# Mutating a minibinder against a Burkholderiaceae toxin

The surface that this binder covers on its target, a toxin from Burkholderiaceae, is mostly helical, with a short stretch of strand at one edge. Aromatic and aliphatic side chains offer places to pack, and both acidic and basic residues lie among them.

The target sequence, which may be a single domain of the toxin: MAAKGRQLRLTPLAERDLEDIWRFTFEHWSLDQANRYHRDLIATLEALARGDKIGCVCTVRDGYCRYAVGSHVVFYRETDRTLDIIRILHQRMDVDRHL

The starting minibinder, 90 residues long: GIKKIIKKMKAAALAGDEDLLNSTMREGVKLVQNMPPGEEDEEDEEYVEEVDEEGLSPKQKKVAISYRFYQIVLNKLAREQRRLLNLLNQ

Here is the predicted structure of the unmutated complex.
């Protein structure tokens, strides 16, 4: 039996990242694809919180981890009780951008 | 309108019903896209219905995260649509 997961929390910036991703997908593909990709992202965040998925240590920031999903990278920090989503950035933006 | 959609999405989240949440979001986006000019009450910033996490099952909590996201997005789409309609009515 797995231990009960941590509380999933999103920063205001991560919330905006999700909104931008949904809006972009809706505008360039379809409502159904936007909703499906959003669900896939949320499922990944929940799996990270439960410990079913484990990201790599991010060398830029102490205590930060990252996990690739679809075309994006989830940057997060964890404690004993919470999993805090800091940013969700496109793979290409992550290469070009300082955290 | 949008208030009714948000209430229905909240009920879906409390029921842990992801399919109902998603279909209701589709309905909400369609309502915004078909919004008549001069639809009431531009002064409403956002209609937000919070979900109390106490006592929620893992299934309900998962759907609640998407519910919170969808209500934010839907409110923003509605605000943007009202602004567009106001400009076109000038």
């Amino acid at each position: 039996m797995a231990a009960k997961g941590r509380q999933l929390r999103l920063t205001p910036l991560a919330e905006r990242d999700l909104e931008d991703i949904w809006r972009f997908t809706f505008e360039h593909w379809s409502l159904d694809q936007a909703n499906r990709y959003h669900r896939d992202l949320i499922a990944t965040l929940e799996a990270l919180a439960r410990g079913d998925k484990i990201g790599c240590v991010c060398t830029v920031r102490d205590g930060y981890c990252r996990y690739a999903v679809g075309s994006h990278v989830v940057f997060y920090r964890e404690t004993d009780r919470t999993l805090d989503i800091i940013r969700i950035l496109h793979q290409r933006m992550d290469v070009d951008r300082h955290l | 309108g949008i208030k009714k959609i948000i209430k229905k999405m909240k009920a879906a989240a409390l029921a842990g019903d992801e399919d109902l949440l998603n279909s209701t979001m589709r309905e909400g986006v369609k309502l915004v896209q078909n919004m008549p000019p001069g639809e009431e009450d531009e002064e409403d910033e956002e209609y937000v219905e919070e979900v109390d996490e106490e006592g929620l099952s893992p299934k309900q909590k998962k759907v609640a995260i998407s519910y919170r996201f969808y209500q934010i997005v839907l409110n923003k789409l509605a605000r943007e649509q009202r602004r567009l309609l106001n400009l076109l009515n000038q």

The binder meets this surface with its second and third helices. Every mutation is in the binder, and each mutant is compared with the baseline, the best design up to that point. All structures and binding outcomes here are computed, and none is an experimental measurement.

## Tyr70Arg

Tyr70, on binder helix 3, rests against the target's His38. Swapping it for arginine is predicted to be very harmful. No reliable bound arrangement emerges, perhaps because a flexible, charged chain cannot stand in for the ring.

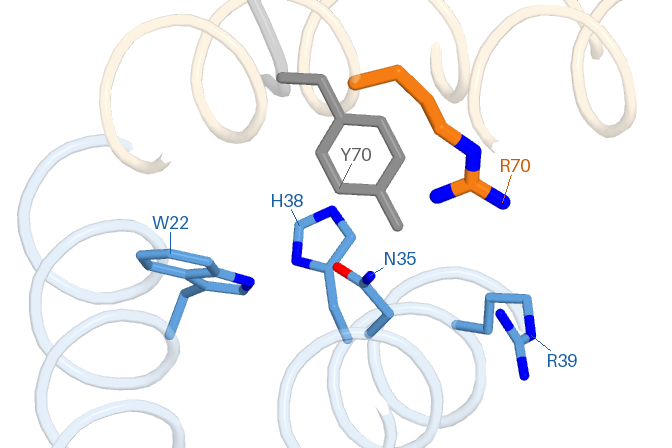
Tyr70Arg, with the old side chain in gray, the new one in orange, and target Trp22, Asn35, His38 and Arg39 in blue. In every panel, a dashed line is a polar contact in that particular model; a bond that most other predictions lack is treated as absent in the text.

## Glu18Leu

Leucine replaces Glu18, a helix 2 residue that only grazes the target's Arg39. The modelled interaction gets weaker, and the binder's placement becomes uncertain. An acid near that arginine may be useful even with little direct contact.

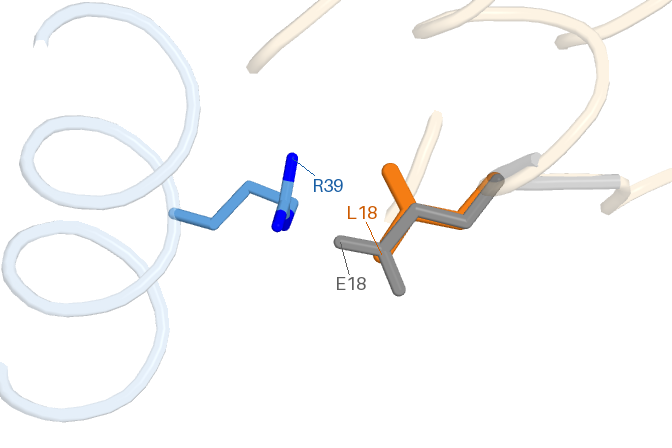
Glu18Leu beside target Arg39.

## Lys76Phe

On helix 3, Lys76 forms a salt bridge with the target's Glu19. Phenylalanine here is predicted to impair binding severely. The complex cannot be modelled with confidence, plausibly because a nonpolar ring suits this charged patch poorly.

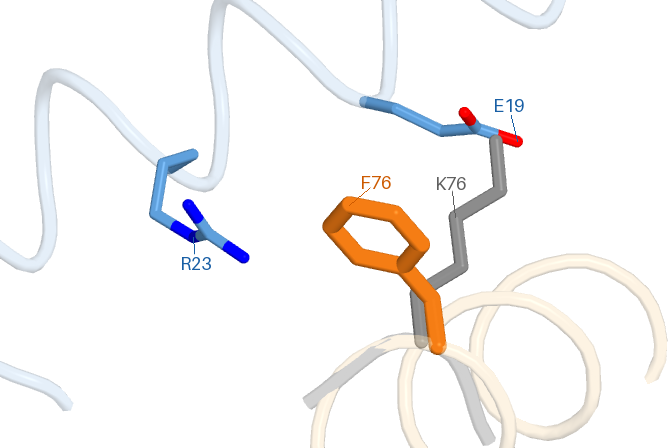
Lys76Phe laid onto the baseline's pose, with target Glu19 and Arg23.

## Ile72Arg

Ile72, also on helix 3, lies against the same target residue, Glu19. The arginine mutant is expected to be a stronger binder and becomes the baseline. Arg72 makes a salt bridge with Glu19, so the gain likely comes from giving that acid a charged partner in place of a hydrocarbon.

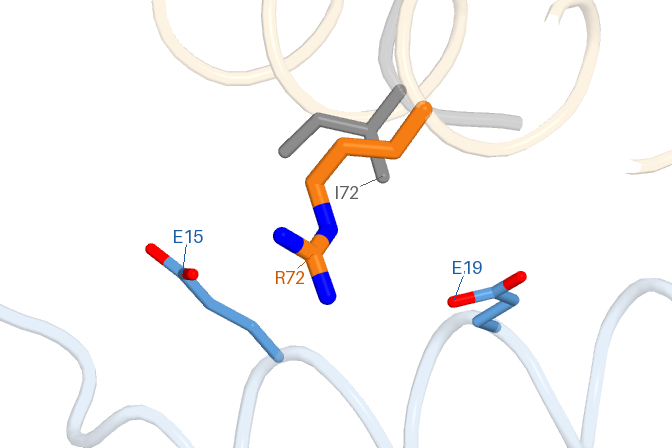
Ile72Arg with target Glu15 and Glu19.

## Val29Tyr

Val29 on helix 2 touches the target's Phe26 and Leu31. Changing it to tyrosine is predicted to be helpful, and the mutation is kept. Tyr29 has the same partners, but its broad ring probably covers them more fully.

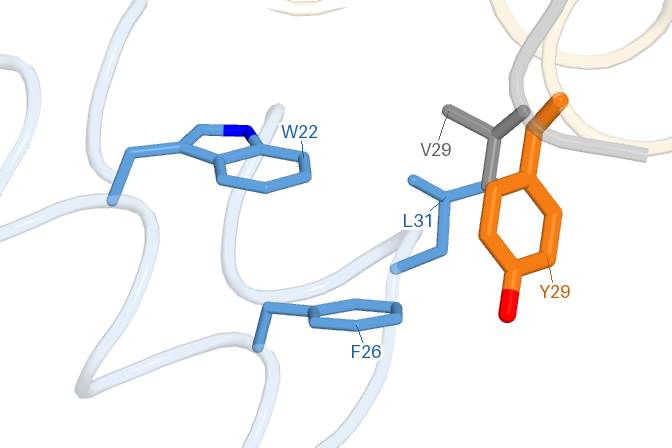
Val29Tyr with target Trp22, Phe26 and Leu31.

## Tyr70Glu

Binder Tyr70 now sits against the target's Asn35 as well as His38. With glutamate in its place, the modelled interaction gets much weaker. No convincing pose is found, which suggests that a negative charge replaces the ring no better than a positive one.

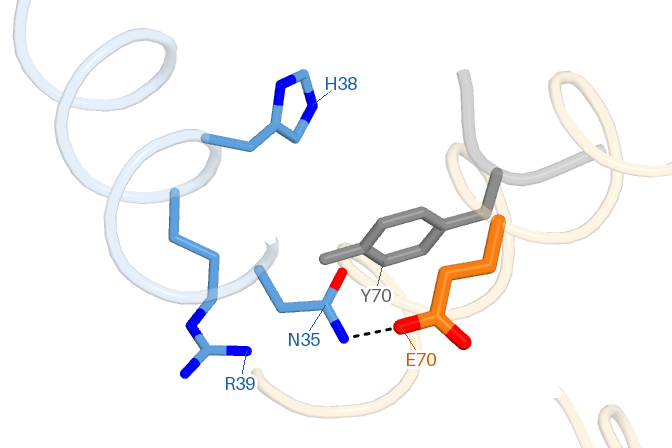
Tyr70Glu near target Asn35, His38 and Arg39.

## Arg26Glu

This mutation reverses the charge of Arg26, which reaches from helix 2 to form a salt bridge with the target's Asp32. It is predicted to impair binding greatly. Glu26 leans on target Leu31, the bridge is gone, and several other contacts rearrange. Losing the charge pair is the likely cause.

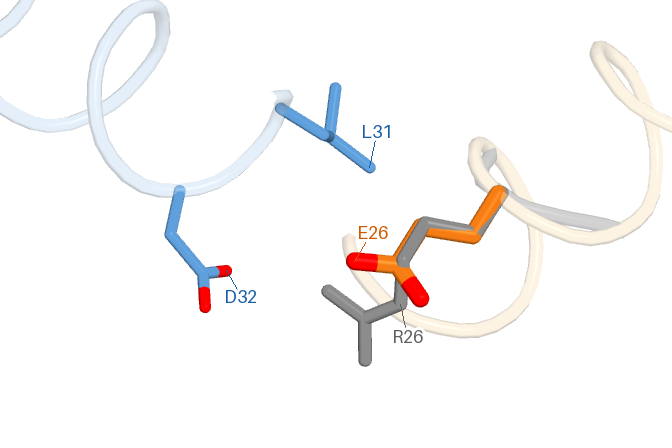
Arg26Glu with target Leu31 and Asp32, the old binder laid onto the new pose.

## Met25Gln

Met25 on helix 2 packs against the target's Trp22. With glutamine there, the design is expected to be a far weaker binder. Gln25 gives up the tryptophan and merely brushes target Asn35. Although similar in length to methionine, it is probably too polar for this spot.

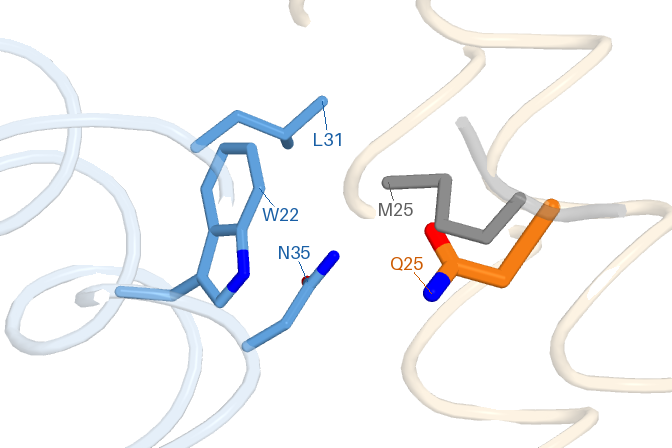
Met25Gln with target Trp22, Leu31 and Asn35.

## Arg26Met

Binder Arg26, the partner of target Asp32, changes this time to uncharged methionine. The mutation is predicted to be very harmful. Met26 contacts target Leu31 but cannot form a salt bridge. Since neutral and acidic replacements both fare badly, the positive charge appears to matter.

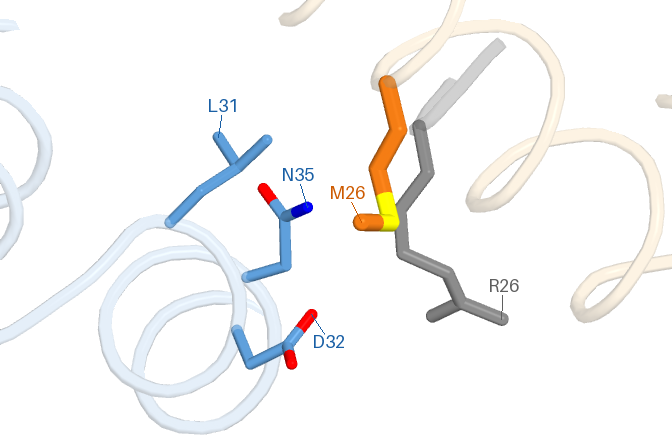
Arg26Met with target Leu31, Asp32 and Asn35.

## Tyr70Phe

Phenylalanine removes only the hydroxyl from binder Tyr70, which lies against target Asn35 and His38. The modelled interaction gets far weaker, and no dependable pose remains. A ring alone seems insufficient, although the baseline's contacts do not show why the hydroxyl matters.

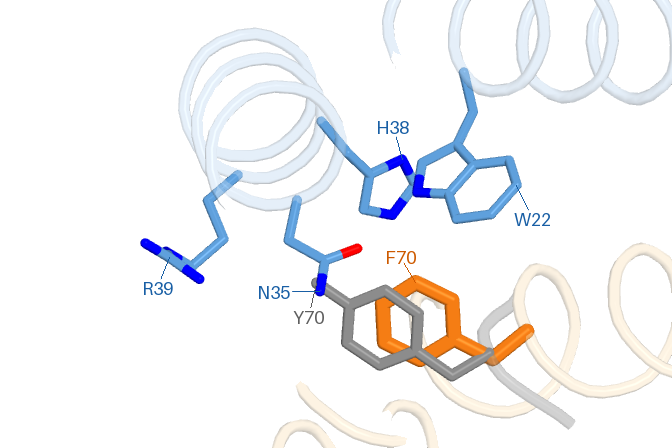
Tyr70Phe among target Trp22, Asn35, His38 and Arg39.

## Ser66Tyr

Ser66 on helix 3 hydrogen-bonds to the target's His38. Tyrosine at this position is predicted to impair binding. It bonds to target Arg39 instead, and the binder shifts, separating its Tyr29 from target Leu31. The ring may be too bulky for the original fit.

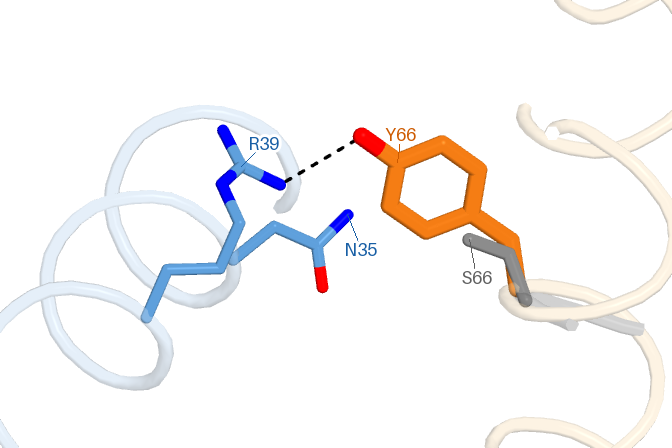
Ser66Tyr with target Asn35 and Arg39, the old binder laid onto the new pose.

## Val73Ala

Val73, a helix 3 contact for the target's Trp22, is trimmed to alanine. This mutant is expected to be a weaker binder. Ala73 still reaches the tryptophan, but the pose moves and binder Ser66 loses its hydrogen bond. Valine's bulk may help hold the helix in position.

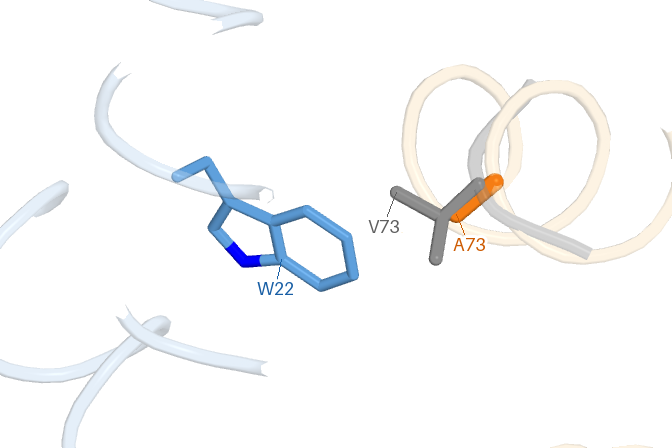
Val73Ala with target Trp22, the old binder laid onto the new pose.

## Glu18Val

In the current baseline, binder Glu18 rests against the target's Arg39. Substituting valine is predicted to be very harmful. Val18 finds no lasting contact, and the binder settles differently. As with leucine, a nonpolar side chain probably forfeits an attraction to the arginine.

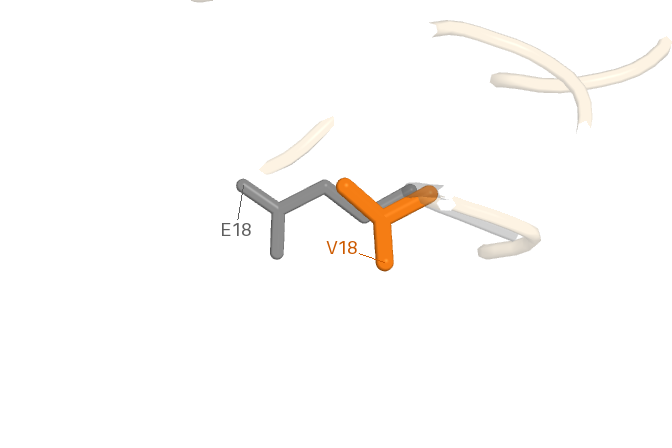
Glu18Val, the old binder laid onto the new pose, with no target residue near enough to draw.

## Tyr29His

Histidine replaces binder Tyr29, which covers target Phe26 and Leu31. The modelled interaction gets much weaker, with no well-defined placement. A smaller, more polar ring is presumably a poor match for this hydrophobic pair.

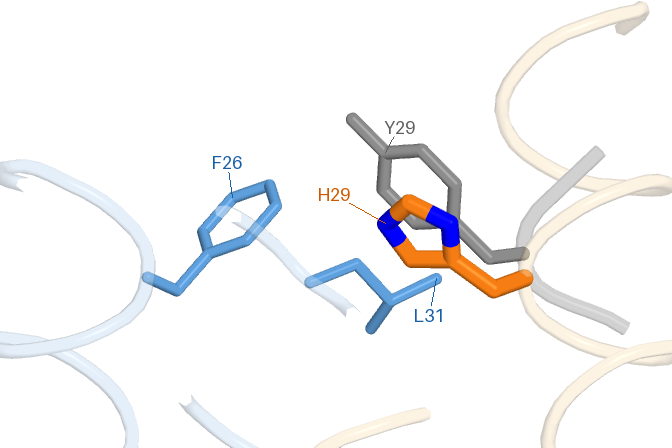
Tyr29His with target Phe26 and Leu31.

## Phe69Ile

Phe69 on helix 3 contacts the target's Leu18, Glu19, Trp22 and His38. Isoleucine here is predicted to improve binding and joins the baseline. Ile69 trades Trp22 for target Glu15 and keeps the other partners. Nearby, binder Arg68 gains a salt bridge with Glu15, and binder Ser66 packs against His38. The smaller side chain may let the helix seat more snugly.

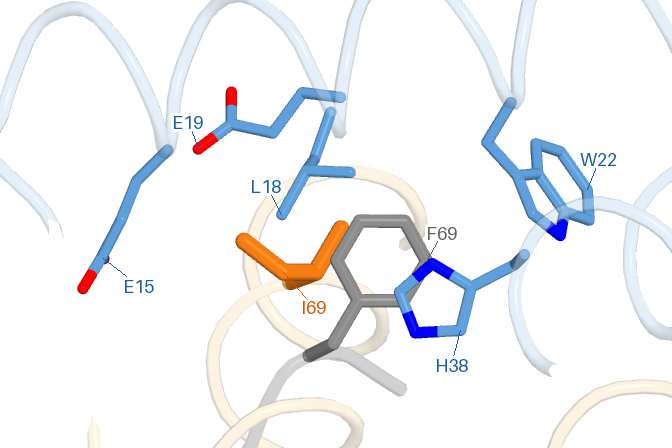
Phe69Ile among target Glu15, Leu18, Glu19, Trp22 and His38.

## Met25Phe

Binder Met25, still against target Trp22, becomes phenylalanine. The result is expected to be a much weaker binder. Phe25 touches both Trp22 and Leu31 on the target, but binder Asn22, Ser66 and Tyr70 each lose a packing contact. The rigid ring may fit at the expense of the surrounding interface.

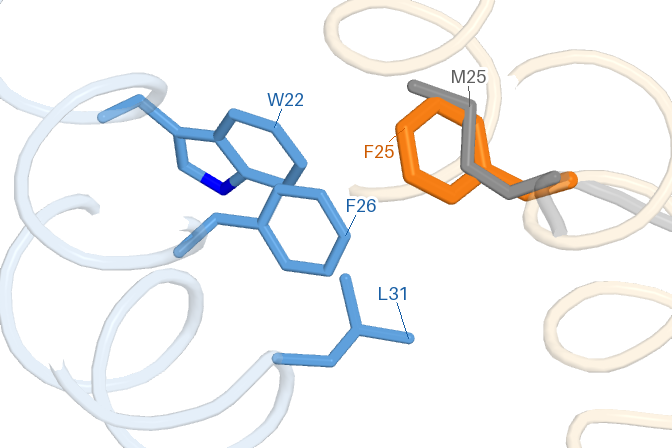
Met25Phe with target Trp22, Phe26 and Leu31, the old binder laid onto the new pose.

## Tyr70Ser

Binder Tyr70 now packs against target Trp22, Asn35 and His38 and hydrogen-bonds to Asn35. Serine, which offers a hydroxyl without the ring, is predicted to impair binding severely. The binder has no trustworthy pose, and serine is probably too short to do either job.

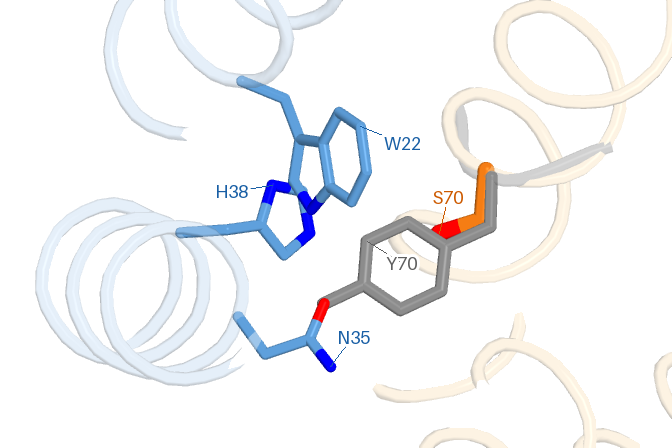
Tyr70Ser laid onto the baseline's pose, with target Trp22, Asn35 and His38.

## Ser66Tyr alongside Ile69

Tyrosine again replaces binder Ser66, which now both touches and hydrogen-bonds to target His38. In this setting the mutation is predicted to be very harmful. Tyr66 meets target Asn35 and bonds to Arg39, while the binder shifts and loses several helix 2 contacts. Crowding is again a plausible reason.

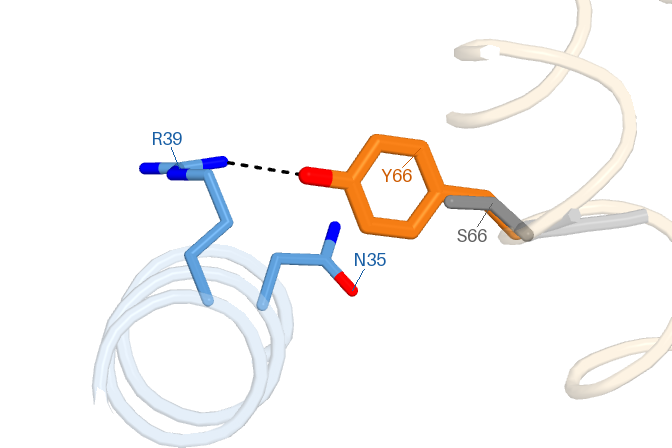
Ser66Tyr in the Ile69 design, with target Asn35 and Arg39 and the old binder laid onto the new pose.

## Tyr29Trp

Binder Tyr29, lying on target Phe26 and Leu31, is enlarged to tryptophan. The modelled interaction gets stronger, and the mutation is carried forward. The partners are unchanged, so contacts alone do not explain the gain, though the double ring may bury more hydrophobic surface.

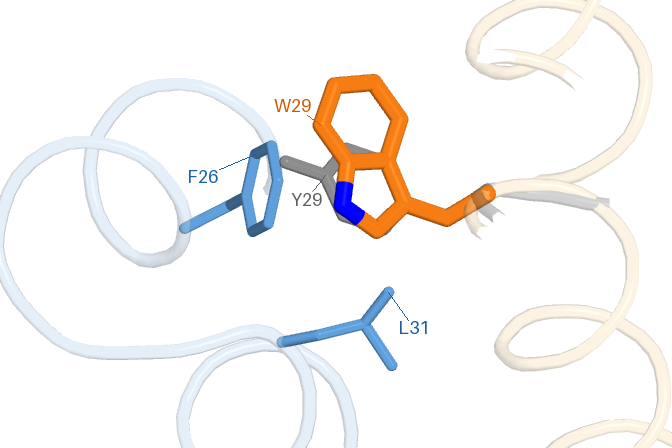
Tyr29Trp with target Phe26 and Leu31.

## The design with Val29Trp, Phe69Ile and Ile72Arg

The best design overall carries these three mutations and is expected to be a far stronger binder than the starting sequence, with a confidently modelled interface.

Its sequence: GIKKIIKKMKAAALAGDEDLLNSTMREGWKLVQNMPPGEEDEEDEEYVEEVDEEGLSPKQKKVAISYRIYQRVLNKLAREQRRLLNLLNQ

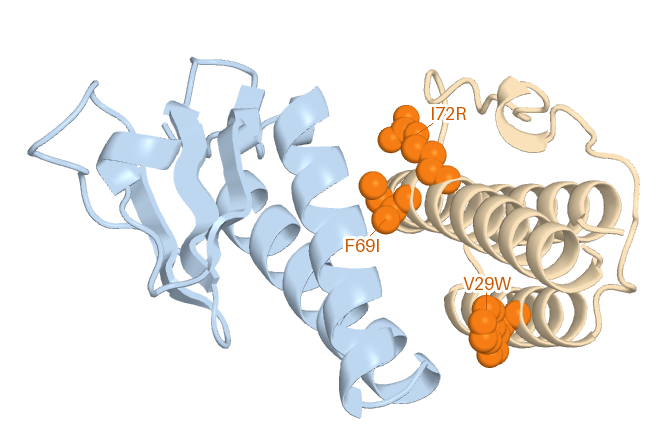
The whole final complex, with the target in pale blue, the binder in pale orange, and the side chains changed from the start as orange spheres.

## What this target wants from a binder

On binder helix 2, the predictions favor a large aromatic residue at position 29, over target Phe26 and Leu31, with tryptophan the best of those tried. They also favor flexible, nonpolar methionine at 25 against target Trp22, arginine at 26 for target Asp32, and glutamate at 18 near target Arg39.

On helix 3, they favor a close fit around target Trp22 and His38, made by serine at 66, isoleucine at 69, tyrosine at 70 and valine at 73. The tyrosine appears to need both its ring and its hydroxyl. Positive side chains at 72 and 76 suit the acidic patch formed by target Glu15 and Glu19. Binder Arg68 and Glu80 add modelled salt bridges to target Glu15 and Arg23, respectively, though neither is varied here.

The predictions argue against breaking charge pairs, replacing Tyr70, shrinking position 73, or putting glutamine at 25 or histidine at 29. They also disfavor adding bulk indiscriminately: a bigger ring is predicted to help at 29, whereas the rings tried at 25, 66 and 69 all fare worse than smaller side chains.